# Minibinder variants against Gordonia Cas2

The target was the CRISPR-associated endoribonuclease Cas2 from Gordonia.

Target sequence: MTARLSRLLVAYDIVDDRRRTRLANILQSFGDRIQFSVFLVDVTDAQEVRMRAKVNAEIDGRVDSVLFCRLGPTATTGSTSITYLGCRRTTTDDTDFVV

Starting binder: SARARARALFAPFRRMARAVYAIMVRSTRRHGRPMDFRKFRRVLDILYDYLEATYPDPLLQAMLAADRREIHRQVARLERQQ

Predicted structure:
């Protein structure tokens, strides 16, 4: 049975430089950096569980933030969701970014 | 209406774009760097490419194209205000 791949966009704000480097190295094993602090990964459900566990173990949940945006299955129409690990201290001003 | 349903369908992606922007702003500010709008536009293009591939309906395609142009105009405005 072939496992289904899901595409996630992973963005992070890590306070400590060494933790940030280690987090980037973790994410590079699952996918590609597309810009500073943002990765795009294509993962099976098992890989996603492992990735989230490794990320959670690395971050300091009191000050670091990691955002997971599920874009859906890589090859087909899928569902979209947003989840966070760590703190959610950033607030976007909606008036600056309206669509 | 079809327009209202399309807007509801796209709302999660707009929230994603805003959340990614906020993370990038905080991260670049933490490192004493200005916001890299070129890289943020790249993230937007990835999201809209995915939306356009996900929803092939011609009406949704037209609405996505208009939405994409509008968000890029807003980003350009933000960049000029830096």
């Amino acid at each position: 049975m072939t496992a289904r791949l899901s595409r996630l966009l992973v963005a992070y704000d890590i306070v400590d430089d060494r933790r940030r480097t280690r987090l980037a190295n973790i994410l590079q094993s699952f996918g590609d950096r597309i810009q500073f602090s943002v990765f795009l990964v294509d993962v099976t459900d098992a890989q996603e569980v492992r990735m989230r566990a490794k990320v959670n173990a690395e971050i300091d949940g009191r000050v670091d933030s990691v955002l997971f945006c599920r874009l859906g299955p890589t090859a087909t129409t899928g569902s979209t969701s947003i989840t966070y690990l760590g703190c959610r201290r950033t607030t976007t001003d909606d008036t600056d970014f309206v669509v | 209406s079809a327009r209202a349903r399309a807007r509801a369908l796209f709302a999660p992606f707009r929230r994603m774009a805003r959340a990614v922007y906020a993370i990038m702003v905080r991260s670049t500010r933490r490192h004493g760097r200005p916001m890299d709008f070129r890289k943020f536009r790249r993230v937007l293009d990835i999201l809209y490419d995915y939306l356009e591939a996900t929803y092939p309906d011609p009406l949704l395609q037209a609405m996505l194209a208009a939405d994409r142009r509008e968000i890029h105009r807003q980003v350009a405005r933000l960049e000029r205000q830096q």

All structures and binding outcomes here were computed, and none was measured.

## Trial 1: I46W

Binder I46, on helix 2, rested against target I34. Carrying I46W, the binder was predicted to attach about as firmly as before. The tryptophan reached target L9, L40 and L71, but several nearby contacts disappeared, including the hydrogen bond from binder Y50 to the target L71 backbone. Gains and losses may have cancelled. The start remained the working design.

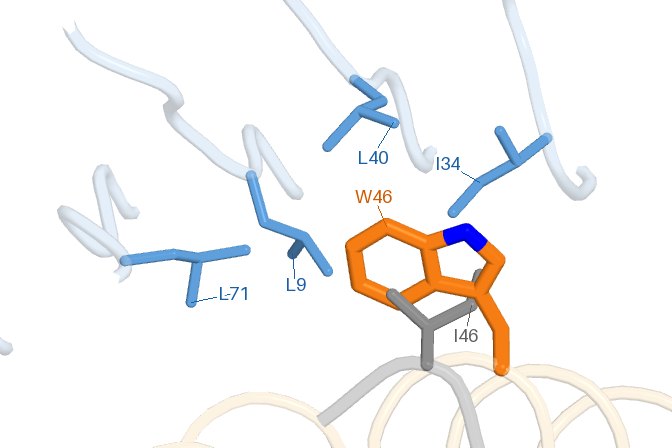
I46W with target L9, I34, L40 and L71, showing the old side chain in gray, the new in orange and target residues in blue. Here and below, any dashes link polar atoms that lie close in one sampled model; the text goes by what most predictions agree on, which may be fewer bonds.

## Trial 2: R30L

Binder R30, on helix 1, formed a salt bridge with target D13, touched V15 and lay near the like-charged R89. The prediction marked R30L as probably a worse binder, and it was dropped. The variant could not be placed reliably on the target. Losing a partner for D13 plausibly cost more than relieving the repulsion saved.

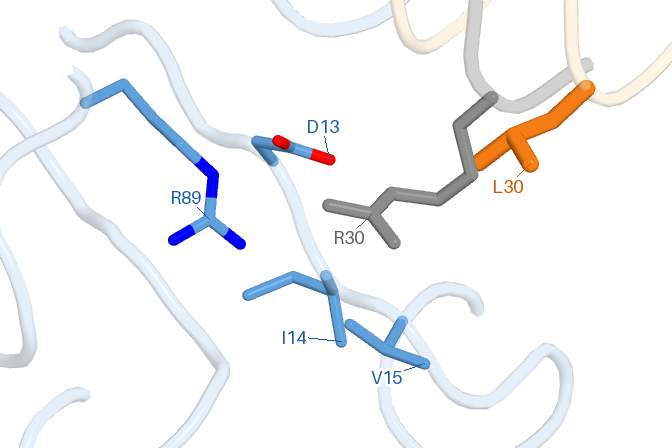
R30L with target D13, I14, V15 and R89.

## Trial 3: Y48F

Binder Y48, on helix 2, had no lasting contact with the target. Computed for Y48F: essentially unaltered binding. Phenylalanine made none either, suggesting that the hydroxyl mattered little to the interface. The working design kept Y48.

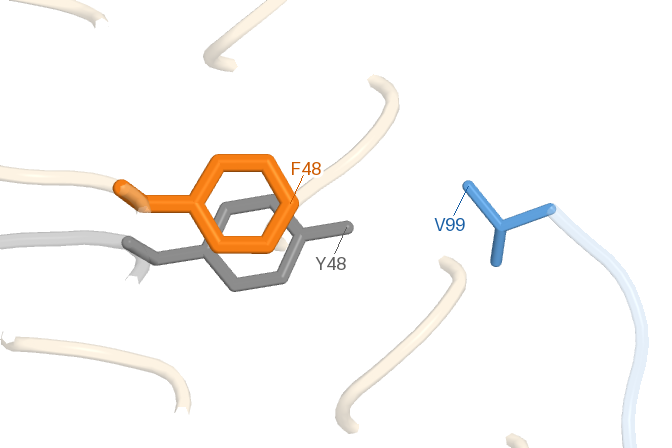
Y48F with target V99.

## Trial 4: R30H

The binder was changed by R30H, replacing the arginine paired with target D13. What followed for predicted binding was no net effect, and R30 stayed. Histidine hydrogen-bonded to D13, so a shorter, mostly neutral side chain could apparently substitute if it preserved a polar link.

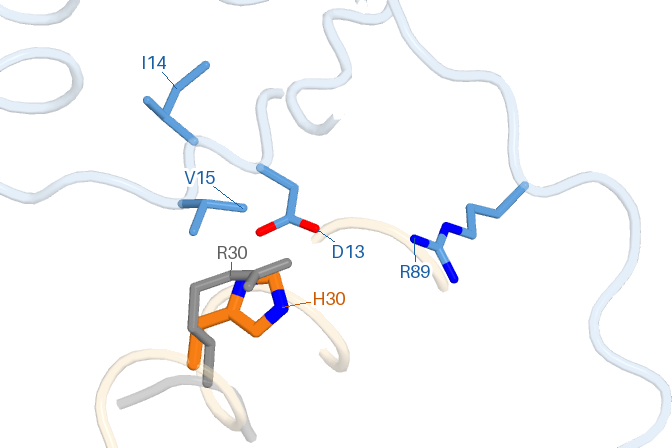
R30H with target D13, I14, V15 and R89.

## Trial 5: Q74L

Binder Q74, on helix 3, lay against target F97 and V98 and hydrogen-bonded to the V98 backbone. As a result of Q74L, modelled affinity was neither gained nor lost. Leucine held no persistent contact, implying that the glutamine's interactions contributed little overall. The mutation was not kept.

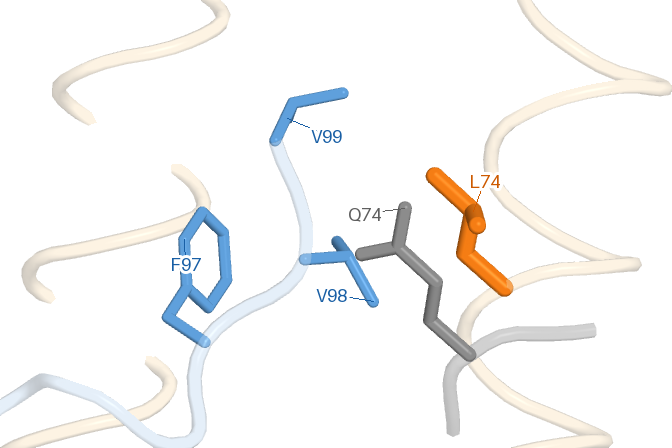
Q74L with target F97, V98 and V99.

## Trial 6: R30M

This mutation put a flexible, uncharged chain where binder R30 met target D13 and V15. With R30M, the binder was expected to bind less tightly, so arginine remained. No dependable complex emerged. Like leucine, methionine lacks a side-chain hydrogen-bond donor and probably could not satisfy D13.

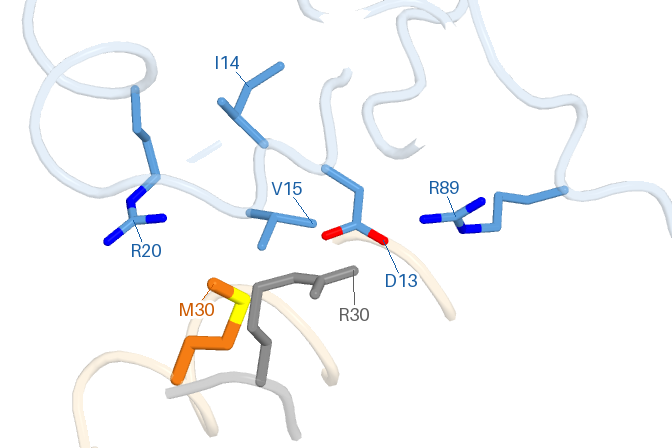
R30M with target D13, I14, V15, R20 and R89.

## Trial 7: V43H

Binder V43, on helix 2, touched Q35 in a target strand. Carrying V43H, the binder was predicted to attach less firmly, and the mutation was set aside. Its placement was uncertain, but a larger, polar ring may have fitted poorly in a space suited to valine.

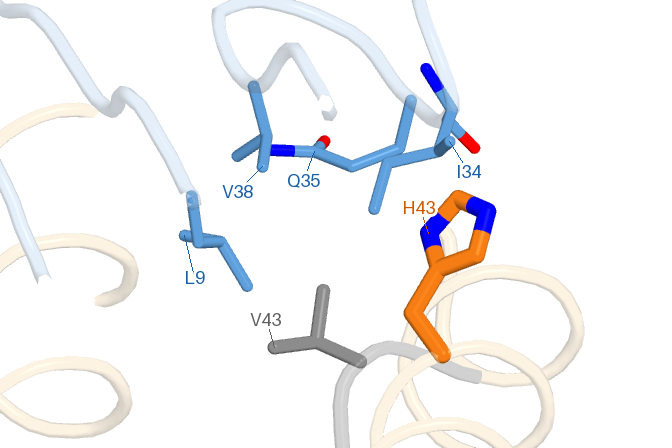
V43H laid onto the earlier design's pose, with target L9, I34, Q35 and V38.

## Trial 8: R30K

Lysine retained the positive charge with which binder R30 paired with target D13. R30K was computed to be probably a worse binder and was not adopted. The binding geometry was unresolved. Since histidine had been tolerated, hydrogen-bond geometry seemed to matter more here than charge alone.

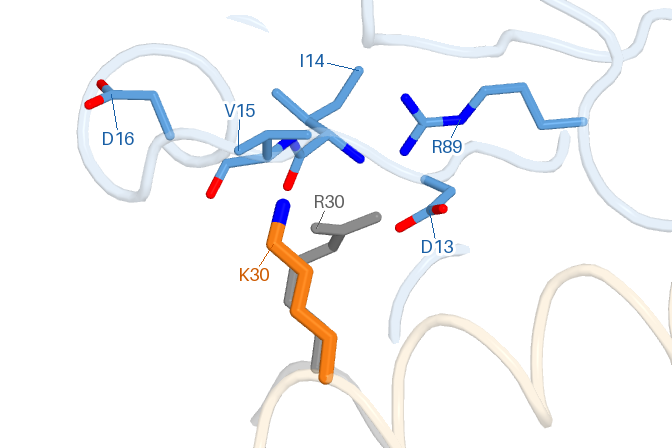
R30K laid onto the earlier design's pose, with target D13, I14, V15, D16 and R89.

## Trial 9: V20F

Binder V20, on helix 1, only grazed target L9, V38 and L67. Computed for V20F: about the same binding. The ring met target L9, A11, L67 and C69, while binder M16 and L47 lost touch with target L71. The bulk seemingly redistributed hydrophobic packing without improving it, and V20 stayed.

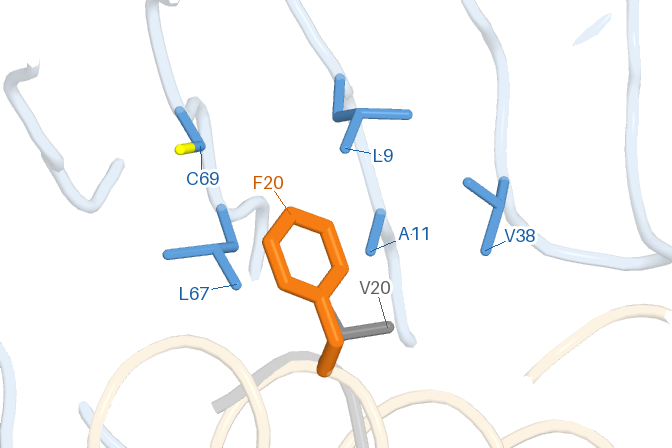
V20F with target L9, A11, V38, L67 and C69.

## Trial 10: I71V

Binder I71, on helix 3, contacted target F97 and V99. The binder was changed by I71V, removing one carbon. What followed was a large predicted enhancement of binding, and this became the working design.

Valine kept both partners. Binder R33 gained contact with target F36, binder L47 reached target L9, and binder I46 moved from target I34 to L40. The smaller side chain may have let the helices settle better, though the local contacts did not explain so large an effect.

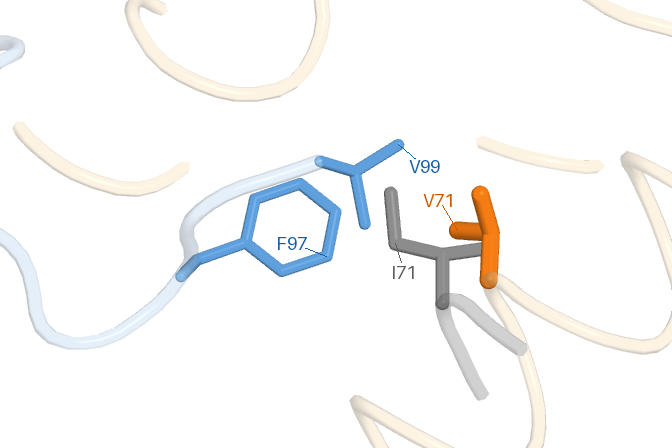
I71V with target F97 and V99.

## Trial 11: L47F

Binder L47, on helix 2, now sat against target L9 and L71. As a result of L47F, predicted affinity was lost, and leucine was retained. Phenylalanine touched the same residues, while helix 1 gained some contacts and lost that between binder F13 and target L71. Crowding was possible, but the contacts gave no clear cause.

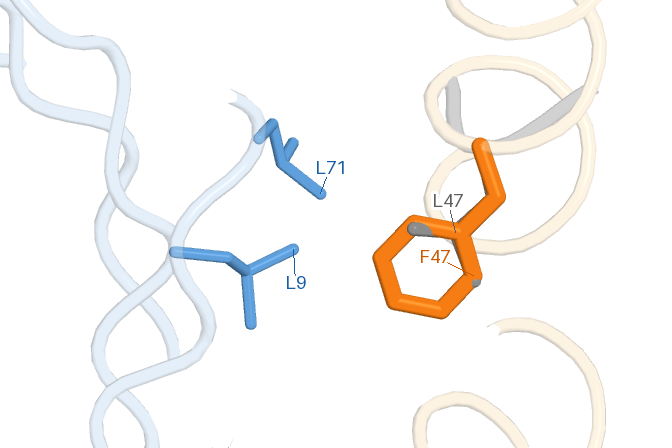
L47F with target L9 and L71.

## Trial 12: S27F

Binder S27, on helix 1, lightly brushed target Y12, D13, F36 and S37. With S27F, the binder was expected to bind far less tightly. The ring reached target R20 and F36, but binder H31 lost target F36 and binder L47 lost target L9. A bulky aromatic in this partly polar spot probably displaced its neighbours. Serine stayed.

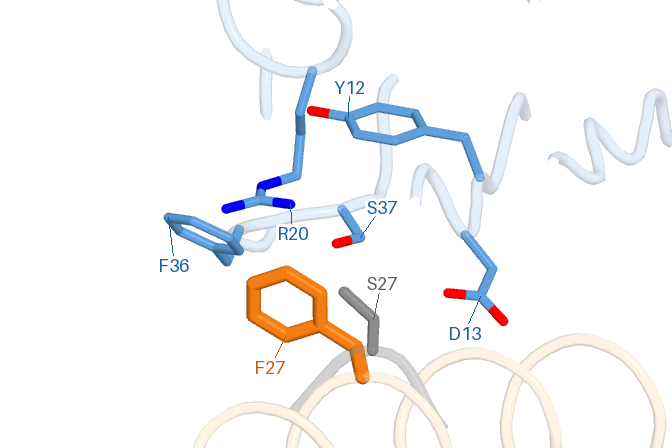
S27F with target Y12, D13, R20, F36 and S37.

## Trial 13: R33A

R33, in a binder loop, leaned on target F36. Carrying R33A, the binder was predicted to attach much less firmly, so R33 was kept. Alanine made no stable contact, and binder F13 parted from target T80. Arginine's long chain and flat, charged end can cover an aromatic ring, a role that a methyl group presumably could not fill.

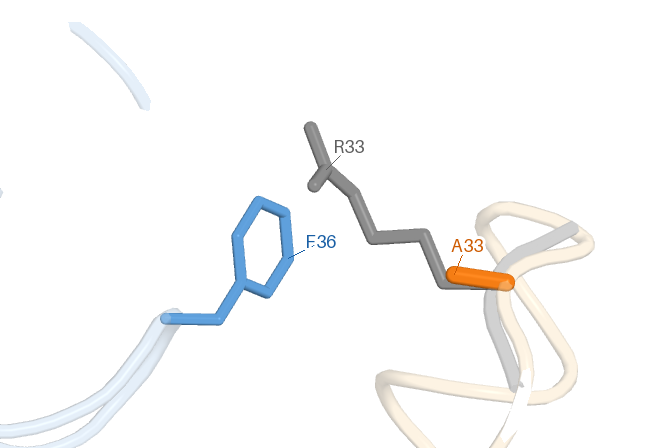
R33A with target F36.

## Trial 14: A11G

Binder A11, on helix 1, had no regular partner on the target. The prediction labelled A11G as probably a worse binder, and it was discarded. Glycine had no partner either, yet binder F13 lost target L71 and T80, and binder I46 lost target L40. Glycine's flexibility may have loosened the helix.

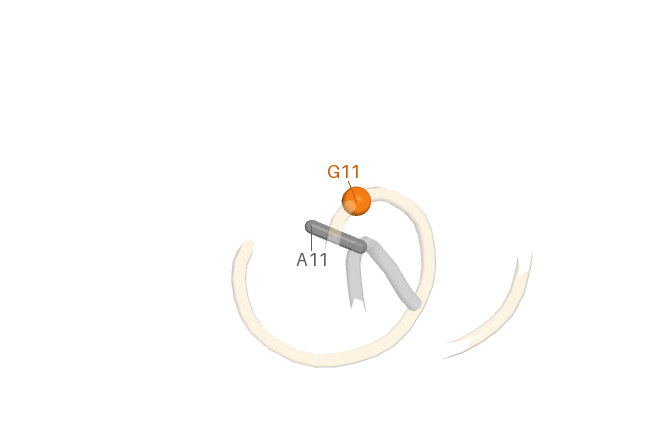
Binder A11G, with no target residue close enough to be drawn.

## Trial 15: L78Y

Binder L78, on helix 3, touched target D96 and F97. Computed for L78Y: tighter binding. It joined I71V in the working design. Tyrosine lay against target F97 and V98, while binder V71 gave up its F97 contact. The broader aromatic surface may have better suited this hydrophobic stretch of the target's tail.

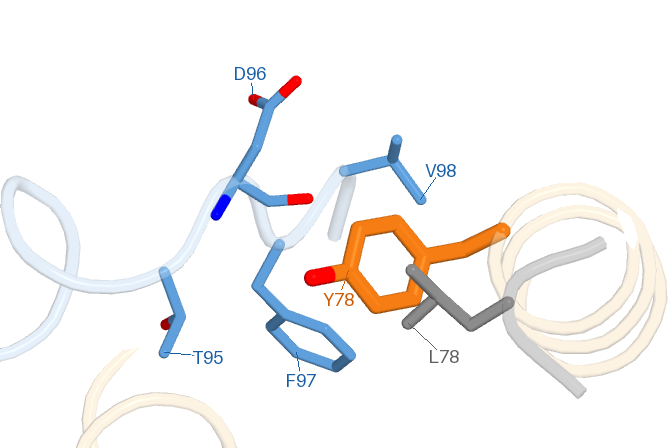
L78Y with target T95, D96, F97 and V98.

## Trial 16: L51A

Binder L51, on helix 2, made no sustained target contact. The binder was changed by L51A, and what followed was enhanced binding in the prediction. The mutation was carried forward.

Alanine also stayed clear of the target, but the binder shifted. Binder V20 met target L9, binder T28 met target F36, and binder H31 hydrogen-bonded to target D17. Binder F13 and M16 left target L71, and binder R14 left target V99. The benefit was probably indirect, arising from repacked helices.

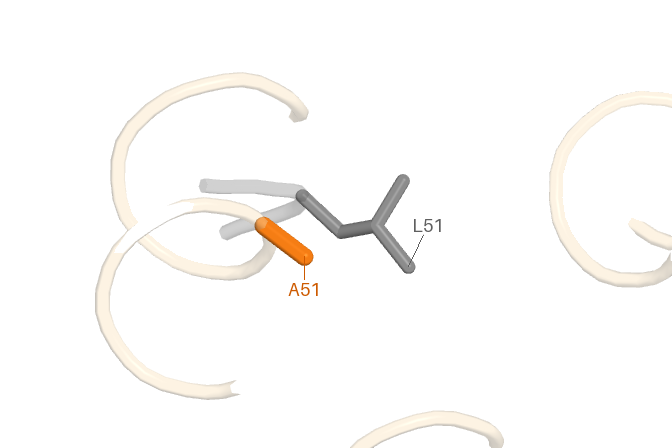
L51A with the old binder laid onto the new pose and no target residue close enough to be drawn.

## Trial 17: Y50S

Binder Y50, on helix 2, contacted target L71 and T80 and hydrogen-bonded to the latter. As a result of Y50S, computed affinity was neither gained nor lost, and Y50 stayed. Serine touched only L71, suggesting that the ring and its bond to T80 were dispensable.

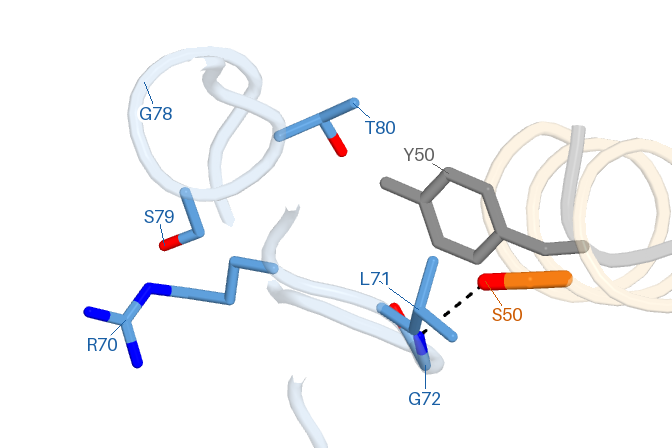
Y50S with target R70, L71, G72, G78, S79 and T80.

## The best design

The best variant carried L51A/I71V/L78Y and was predicted to bind far better than the start, with a confidently modelled interface.

Final sequence: SARARARALFAPFRRMARAVYAIMVRSTRRHGRPMDFRKFRRVLDILYDYAEATYPDPLLQAMLAADRREVHRQVARYERQQ

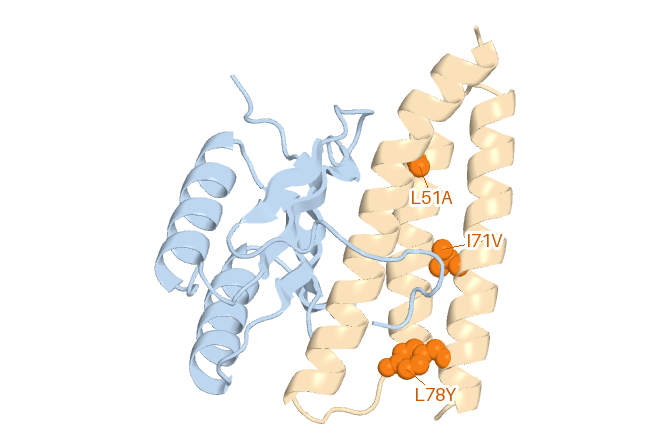
The whole final complex, with the target pale blue, the binder pale orange and side chains that differ from the start as orange spheres.

## What this target wants from a binder

Helix 1 carried much of the modelled interface. Binder M16, V20, I23 and M24 laid hydrophobic side chains over the target strands, joined by V43 from helix 2. Binder R26 and R30 formed salt bridges with target D13, binder H31 hydrogen-bonded to target D17 and R20, and binder T28, H31 and R33 gathered around target F36.

On the binder, the predictions favor arginine or histidine at 30, a small residue at 27, arginine at 33, compact aliphatic residues at 43 and 47, and helix-supporting alanine at 11. They also favor alanine at 51, valine at 71 and tyrosine at 78. None of those three held a steady target contact in the final complex, so they may act through how the helices sit.

The predictions argue most strongly against phenylalanine at binder position 27 and alanine at 33. They also disfavor leucine, methionine or lysine at 30, histidine at 43, phenylalanine at 47 and glycine at 11. Larger aromatics at 20 and 46 offered no predicted advantage.